Client: The target is a DUF309 domain-containing protein from Nautiliaceae: MNEFEKYKQYIINGQYFEAHEVLEEVWQELRKTDDEIQWAYKGLINAAVAMELKKRKRKEEVYKMVWGNFEKYRKFYELSEEIKKTAEFAEKYKPF

The starting nanobody, numbered sequentially along its chain, is: QVQLQESGGGSVQAGGSLTLSCAASGYSFDLFAMGWFRQAPGKENEGVAAISSSGRYTTYADSVKGRFTISRDNAKDTVYLRMNSLKPEDTAIYYCASLEVPSLSEDSVFYWGQGTQVTVSS

Predicted structure:
Amino acid sequence: MNEFEKYKQYIINGQYFEAHEVLEEVWQELRKTDDEIQWAYKGLINAAVAMELKKRKRKEEVYKMVWGNFEKYRKFYELSEEIKKTAEFAEKYKPF
Amino acid sequence: QVQLQESGGGSVQAGGSLTLSCAASGYSFDLFAMGWFRQAPGKENEGVAAISSSGRYTTYADSVKGRFTISRDNAKDTVYLRMNSLKPEDTAIYYCASLEVPSLSEDSVFYWGQGTQVTVSS
Repeated sequence: MNEFEKYKQYIINGQYFEAHEVLEEVWQELRKTDDEIQWAYKGLINAAVAMELKKRKRKEEVYKMVWGNFEKYRKFYELSEEIKKTAEFAEKYKPF
Repeated sequence: QVQLQESGGGSVQAGGSLTLSCAASGYSFDLFAMGWFRQAPGKENEGVAAISSSGRYTTYADSVKGRFTISRDNAKDTVYLRMNSLKPEDTAIYYCASLEVPSLSEDSVFYWGQGTQVTVSS
């Protein structure tokens, strides 16, 4: 099961912290490069963090701000069909 | 309310050491990368060091590599900057920050601390 399938499965299970970790591990290696796909990973990580902040009952302003960083990387979700579908999946879990 | 409070700043002679601490409250510290930035008089903010949420990944400005160490203790909601072999060029206000990514860019910052002065004399 690849990292995007794990991410989606963790989100379905309400395990948003684990969802962010699985992509963060890959993203840390990608950020050593100039590959733009790194920003798509970061956007998806931000979506999971926003979901977790709401689950932890943090203020709406905090998880809205983090979700805003999922939005700012939106142009990078078109870099692959798998990422595009994963971002569409994450959108269904928008925490506000 | 999210609060980041730095401590441990002060004056030292060149070659000396200081350790800065930053206590976080009002948010989920273990979900965020953290960093240290500094601003010298008349200069722009400079990212100094950053650490991932788990503590497994760190990055440093070239000017401080080998001299400074960032670390975190998620049980105490605290991030540290151990500064060794200090130079007059390290004189600045040091800011703790919570980060979107463990990077040295200000674009990454969610919340800033209040700042603590570090002064290094010749």

Consultant: However plausible, the structures and binding effects discussed here are predictions, not measurements.

Client: What happens with Ser28Glu, Asp30Asn and Phe32Ala in the nanobody's CDR1?

Consultant: This variant comes out behind in the prediction. Originally, Ser28 hydrogen-bonds to target Arg58, Asp30 forms a salt bridge with target Arg56, and Phe32 rests against target Leu53 and Val66. The variant has no reliable placement, and no single mutation can be blamed.

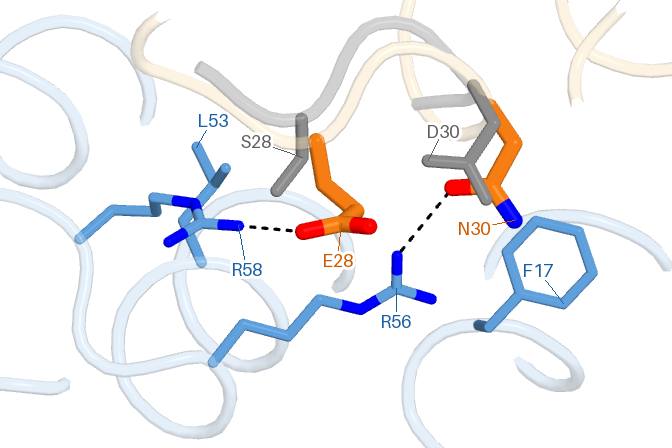
Ser28Glu and Asp30Asn near target Arg56 and Arg58, with old side chains gray, new ones orange and target residues blue. The close-ups each come from a single predicted structure, whose polar contacts are dashed; the discussion ignores those that don't recur across predictions.

Client: And Asp30Gln, Tyr57Val and Val101Pro, one in each CDR?

Consultant: They also come out behind, with an uncertain pose. The mutations remove Asp30's charge, shrink the side chain against target Gln28, and constrain the backbone beside target Trp27 and Lys42. Any of these could matter.

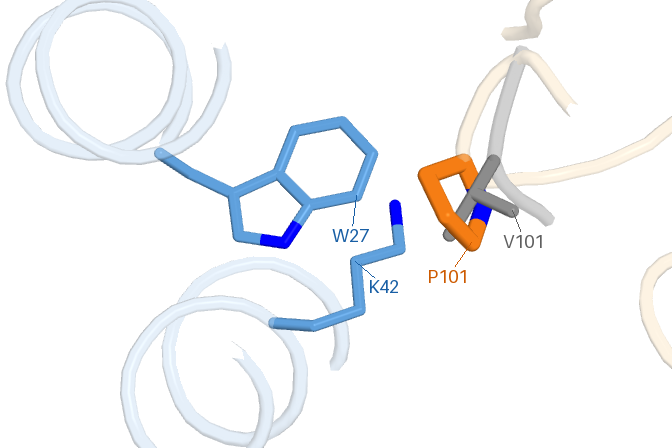
Val101Pro, overlaid on the earlier pose, near target Trp27 and Lys42.

Client: What about Phe110Ile alone, in CDR3?

Consultant: The prediction puts it behind. Phe110 lies against target Met65, Val66 and Asn69, whereas the variant cannot be placed confidently. A smaller, branched side chain may cover that patch less well.

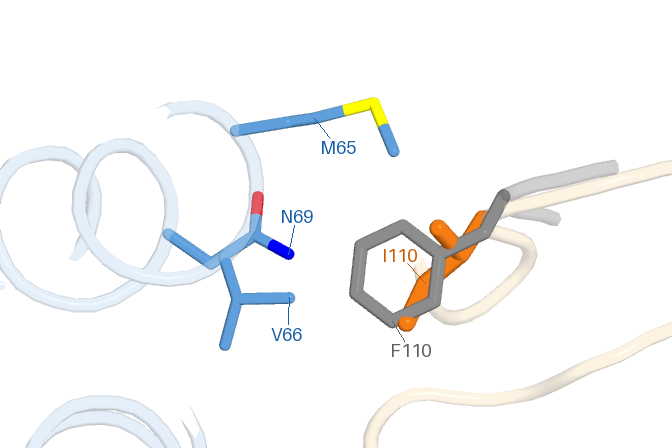
Phe110Ile beside target Met65, Val66 and Asn69.

Client: How does Ser28Tyr fare?

Consultant: It falls behind, so the starting design remains the reference. Serine fits against target Arg56 and hydrogen-bonds to Arg58. A bulky ring may not fit there, though there is no dependable pose to check.

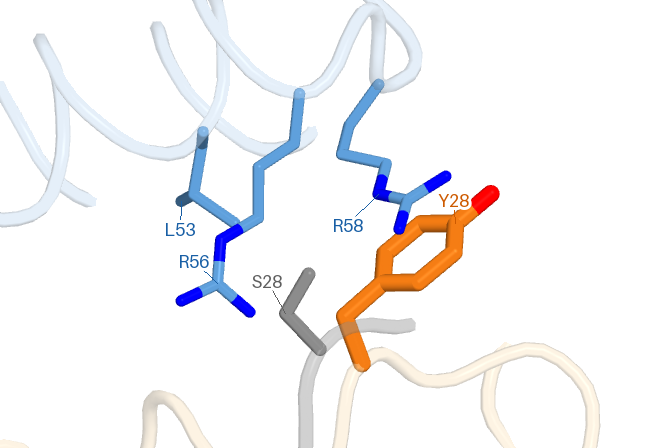
Ser28Tyr near target Leu53, Arg56 and Arg58.

Client: And Tyr27Ser, next door?

Consultant: That comes out ahead and becomes the reference. Tyrosine only grazes target Arg58, while Ser27 makes a backbone hydrogen bond with target Arg56. Binder residues 28, 32 and 110 each lose some packing, so the loop may be settling differently.

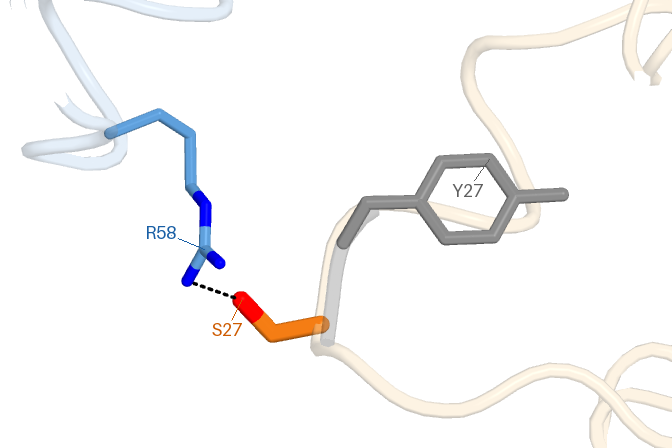
Tyr27Ser near target Arg58, with the old binder overlaid on the new pose.

Client: What does Pro102Val do in CDR3?

Consultant: It lands behind the reference. Pro102 sits against target Glu24 and Trp27, with a backbone hydrogen bond to Arg31. Valine leaves the pose unresolved, suggesting that proline's rigidity holds the loop in a useful shape.

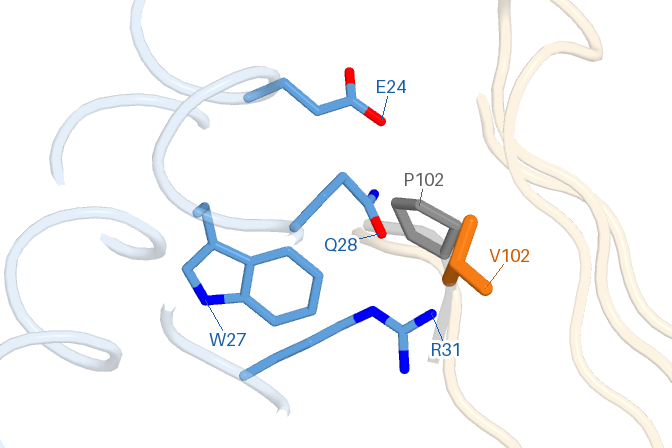
Pro102Val beside target Glu24, Trp27 and Arg31.

Client: Suppose Ser28Arg, Phe32Leu and Tyr57Leu come together?

Consultant: That variant comes out far behind, without a trustworthy pose. It gives up two aromatic rings, Phe32 against target Leu53 and Tyr57 against target Glu25 and Gln28, and adds positive charge near target Arg56. Their effects cannot be separated.

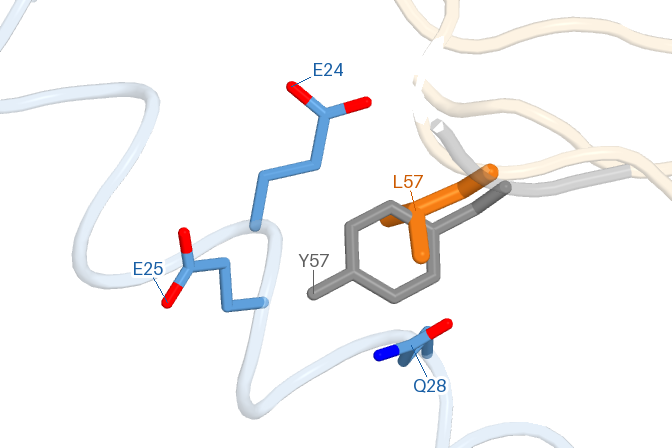
Tyr57Leu near target Glu24, Glu25 and Gln28.

Client: How about Ser27Met?

Consultant: It trails in the prediction. Ser27's backbone hydrogen bond to target Arg56 has no clear counterpart, because the variant's placement is uncertain. Methionine offers the same backbone groups, so the contacts don't explain the result.

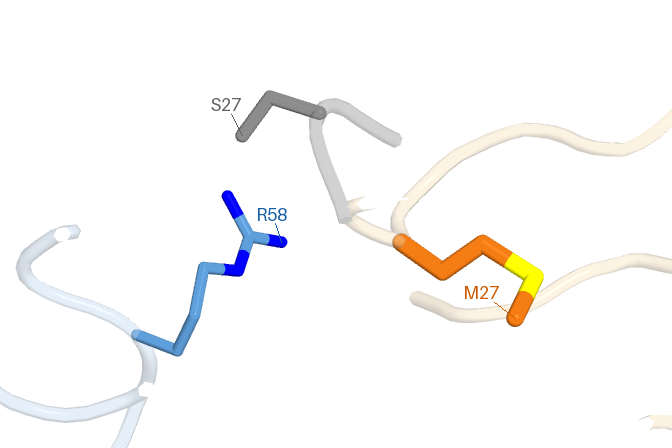
Ser27Met, overlaid on the earlier pose, near target Arg58.

Client: And Glu100Ser in CDR3?

Consultant: It comes out far ahead and is carried forward. Glu100 looks well connected, with salt bridges to target Lys42 and Lys72 and hydrogen bonds to Asn46, Asn69 and Tyr73. Serine makes just a backbone hydrogen bond with target Asn46, but binder Ser108 now bonds to target Lys42, and Phe110 regains target Asn69. Burying a long, charged side chain may cost more than its contacts repay.

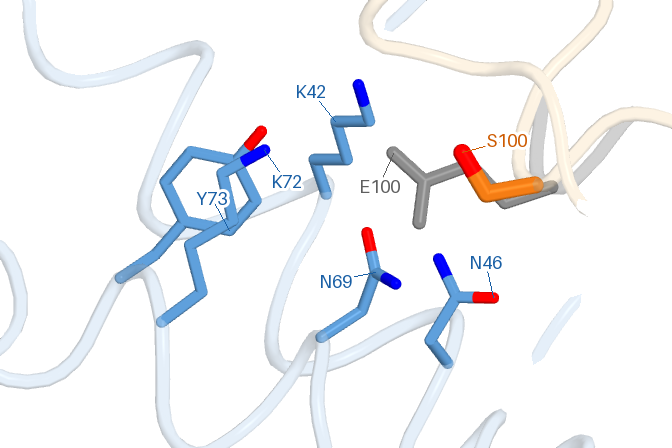
Glu100Ser among target Lys42, Asn46, Asn69, Lys72 and Tyr73.

Client: What about Tyr57Phe in CDR2?

Consultant: The prediction places it ahead, making it the reference. The hydrogen bond to target Glu25 disappears, while the ring still lies against Glu25 and Gln28. The ring seems to be the useful part; the hydroxyl may be as well satisfied by water.

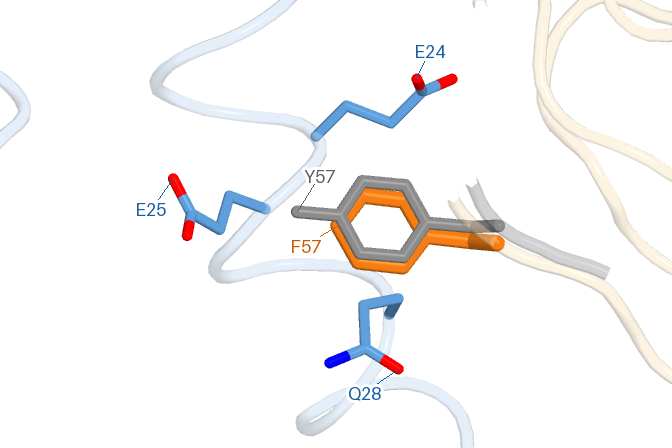
Tyr57Phe beside target Glu25 and Gln28.

Client: Then Ser27Tyr, Ser28Lys and Ser108Asp together?

Consultant: They come out ahead, and all are kept. The restored Tyr27 presses against target Arg58, Lys28 makes a backbone hydrogen bond with target Arg56, and Asp108 turns the hydrogen bond to target Lys42 into a salt bridge. Binder Gln1, Val2 and Phe32 gain packing, while Asp30 loses its salt bridge and Leu31 some packing. The credit belongs to the combination.

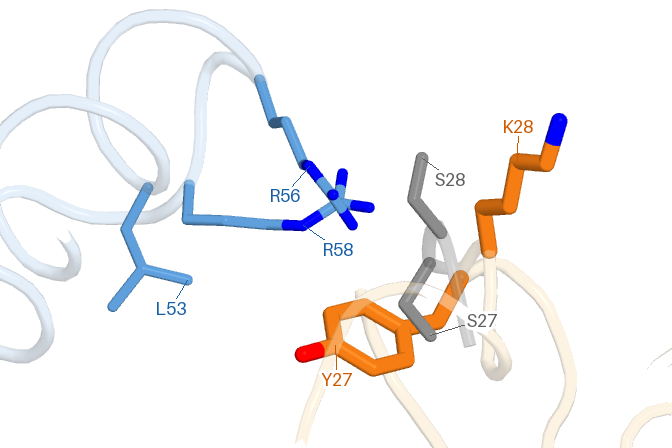
Ser28Lys and Ser27Tyr near target Arg56 and Arg58, with the old binder overlaid on the new pose.

Client: What does Asp108Gly do?

Consultant: It drops far behind. The salt bridge to target Lys42 vanishes, and glycine merely brushes target Asn69. Binder Lys28 also loses its backbone bond. The charge pair probably matters, though added loop flexibility could contribute.

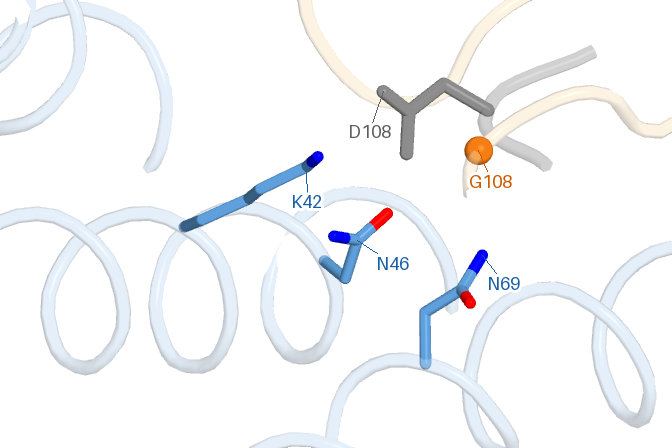
Asp108Gly near target Lys42, Asn46 and Asn69.

Client: And Arg56Lys, in the nanobody's own CDR2?

Consultant: It comes out about level, so the reference stands. The arginine only skims target Glu25, and lysine finds no steady partner. Binder Gln1 and Lys28 lose their contacts at little apparent cost.

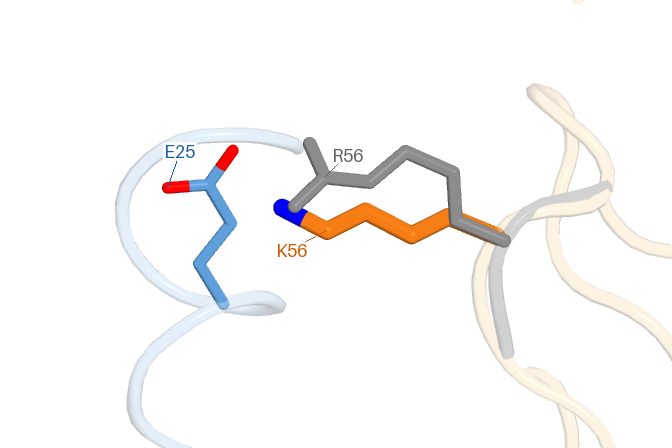
Binder Arg56Lys near target Glu25.

Client: How does Ser52Glu fare in that loop?

Consultant: Roughly even with the reference, and it is not kept. Serine hardly reaches target Glu24, and glutamate brings a like charge close to it. A new hydrogen bond from binder Thr59 to target Arg31 may offset the repulsion.

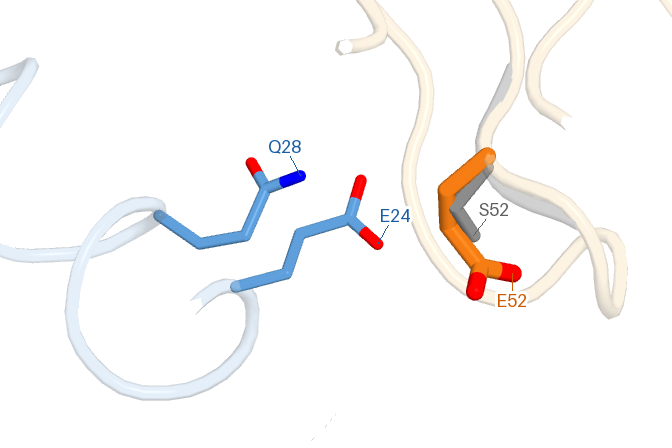
Ser52Glu near target Glu24 and Gln28.

Client: What about Leu31Asp in CDR1?

Consultant: The prediction is again about level, and Leu31 stays. Leucine rests on target Phe17 and Arg56; aspartate instead forms salt bridges with target Arg56 and Arg58. The pose shifts, bringing binder Phe32 against target Val62 and Met65 while Gln1 and Val2 lose their packing. Gains and losses appear to cancel.

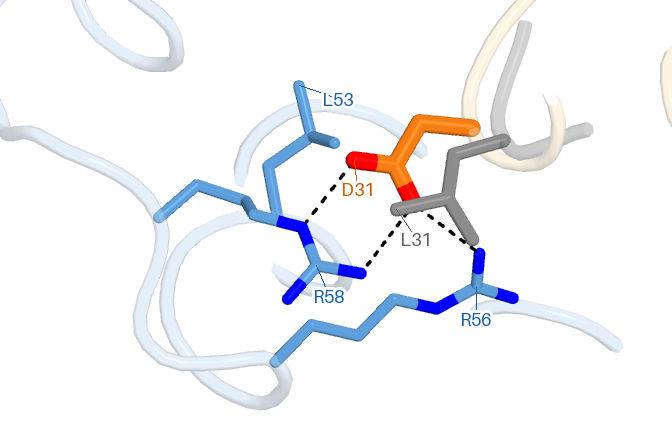
Leu31Asp near target Leu53, Arg56 and Arg58, with the old binder overlaid on the new pose.

Client: And Asp108Thr?

Consultant: That comes out far behind, with no convincing pose. Threonine can hydrogen-bond but cannot replace the salt bridge to target Lys42. Taken with glycine, this points to a need for negative charge in this reference.

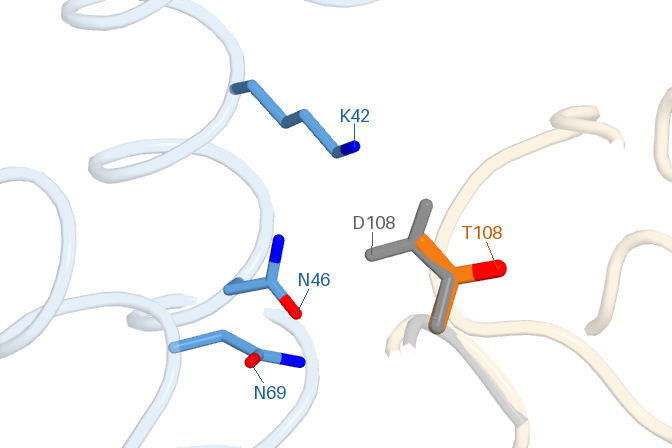
Asp108Thr, overlaid on the earlier pose, near target Lys42, Asn46 and Asn69.

Client: What happens with Phe32Leu alone?

Consultant: It finishes about even and is not adopted. Phenylalanine contacts target Val49, Leu53 and Arg56, whereas leucine only grazes Val49 and Val66. The pose shifts, and new contacts may compensate, including binder Gly26 with target Lys59 and Tyr27 with target Val62.

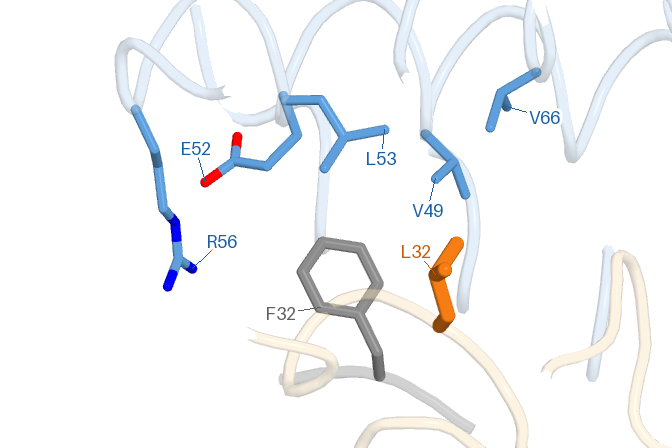
Phe32Leu among target Val49, Leu53, Arg56 and Val66.

Client: And Phe110Leu?

Consultant: The prediction leaves it far behind. Phenylalanine spans target Leu53, Val62 and Val66, while leucine reaches only Val62. A salt bridge from binder Arg56 to target Glu25 does not rescue it. As with isoleucine, hydrophobicity without the broad ring seems insufficient.

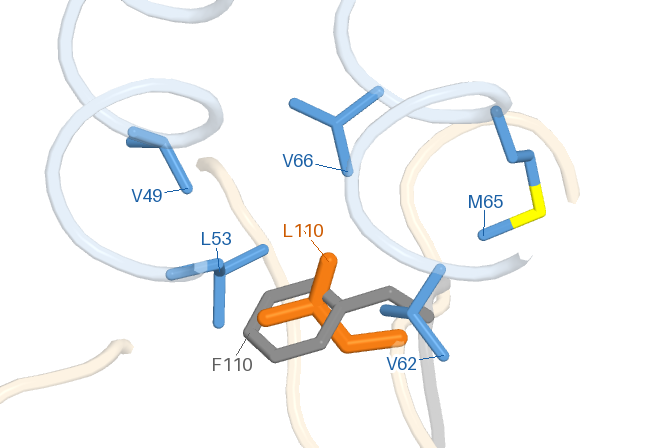
Phe110Leu beside target Leu53, Val62 and Val66.

Client: Which design is best overall?

Consultant: The one carrying Ser28Lys, Tyr57Phe, Glu100Ser and Ser108Asp, with Tyr27 restored. It comes out far ahead of the start, with a confidently predicted interface: QVQLQESGGGSVQAGGSLTLSCAASGYKFDLFAMGWFRQAPGKENEGVAAISSSGRFTTYADSVKGRFTISRDNAKDTVYLRMNSLKPEDTAIYYCASLSVPSLSEDDVFYWGQGTQVTVSS

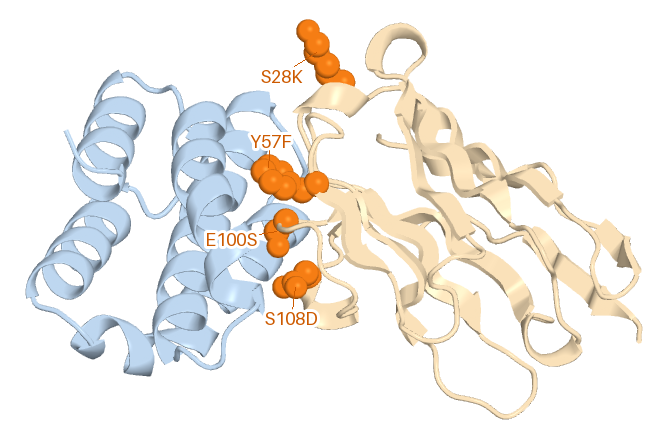
The final complex, with the target pale blue, the binder pale orange and side chains that differ from the start as orange spheres.

Client: So what does this target want from a binder?

Consultant: The predictions favor an interface led by CDR3. They prefer phenylalanine at 110 across target Leu53, Val62 and Val66, aspartate at 108 against target Lys42, and a small, neutral serine at 100 beside target Asn46. Proline at 102 lies on target Trp27, as does Val101, whose contribution is never isolated.

In CDR2, they favor phenylalanine at 57 against target Gln28. CDR1 meets target Leu53, Arg56 and Arg58 and tolerates aspartate at 31 or leucine at 32 with a shifted pose, while the preferences at 27 and 28 may depend on accompanying mutations.

The predictions argue against aliphatic replacements at 110, removing the charge at 108, valine at 102 and glutamate at 100, however attractive that glutamate's salt bridges look.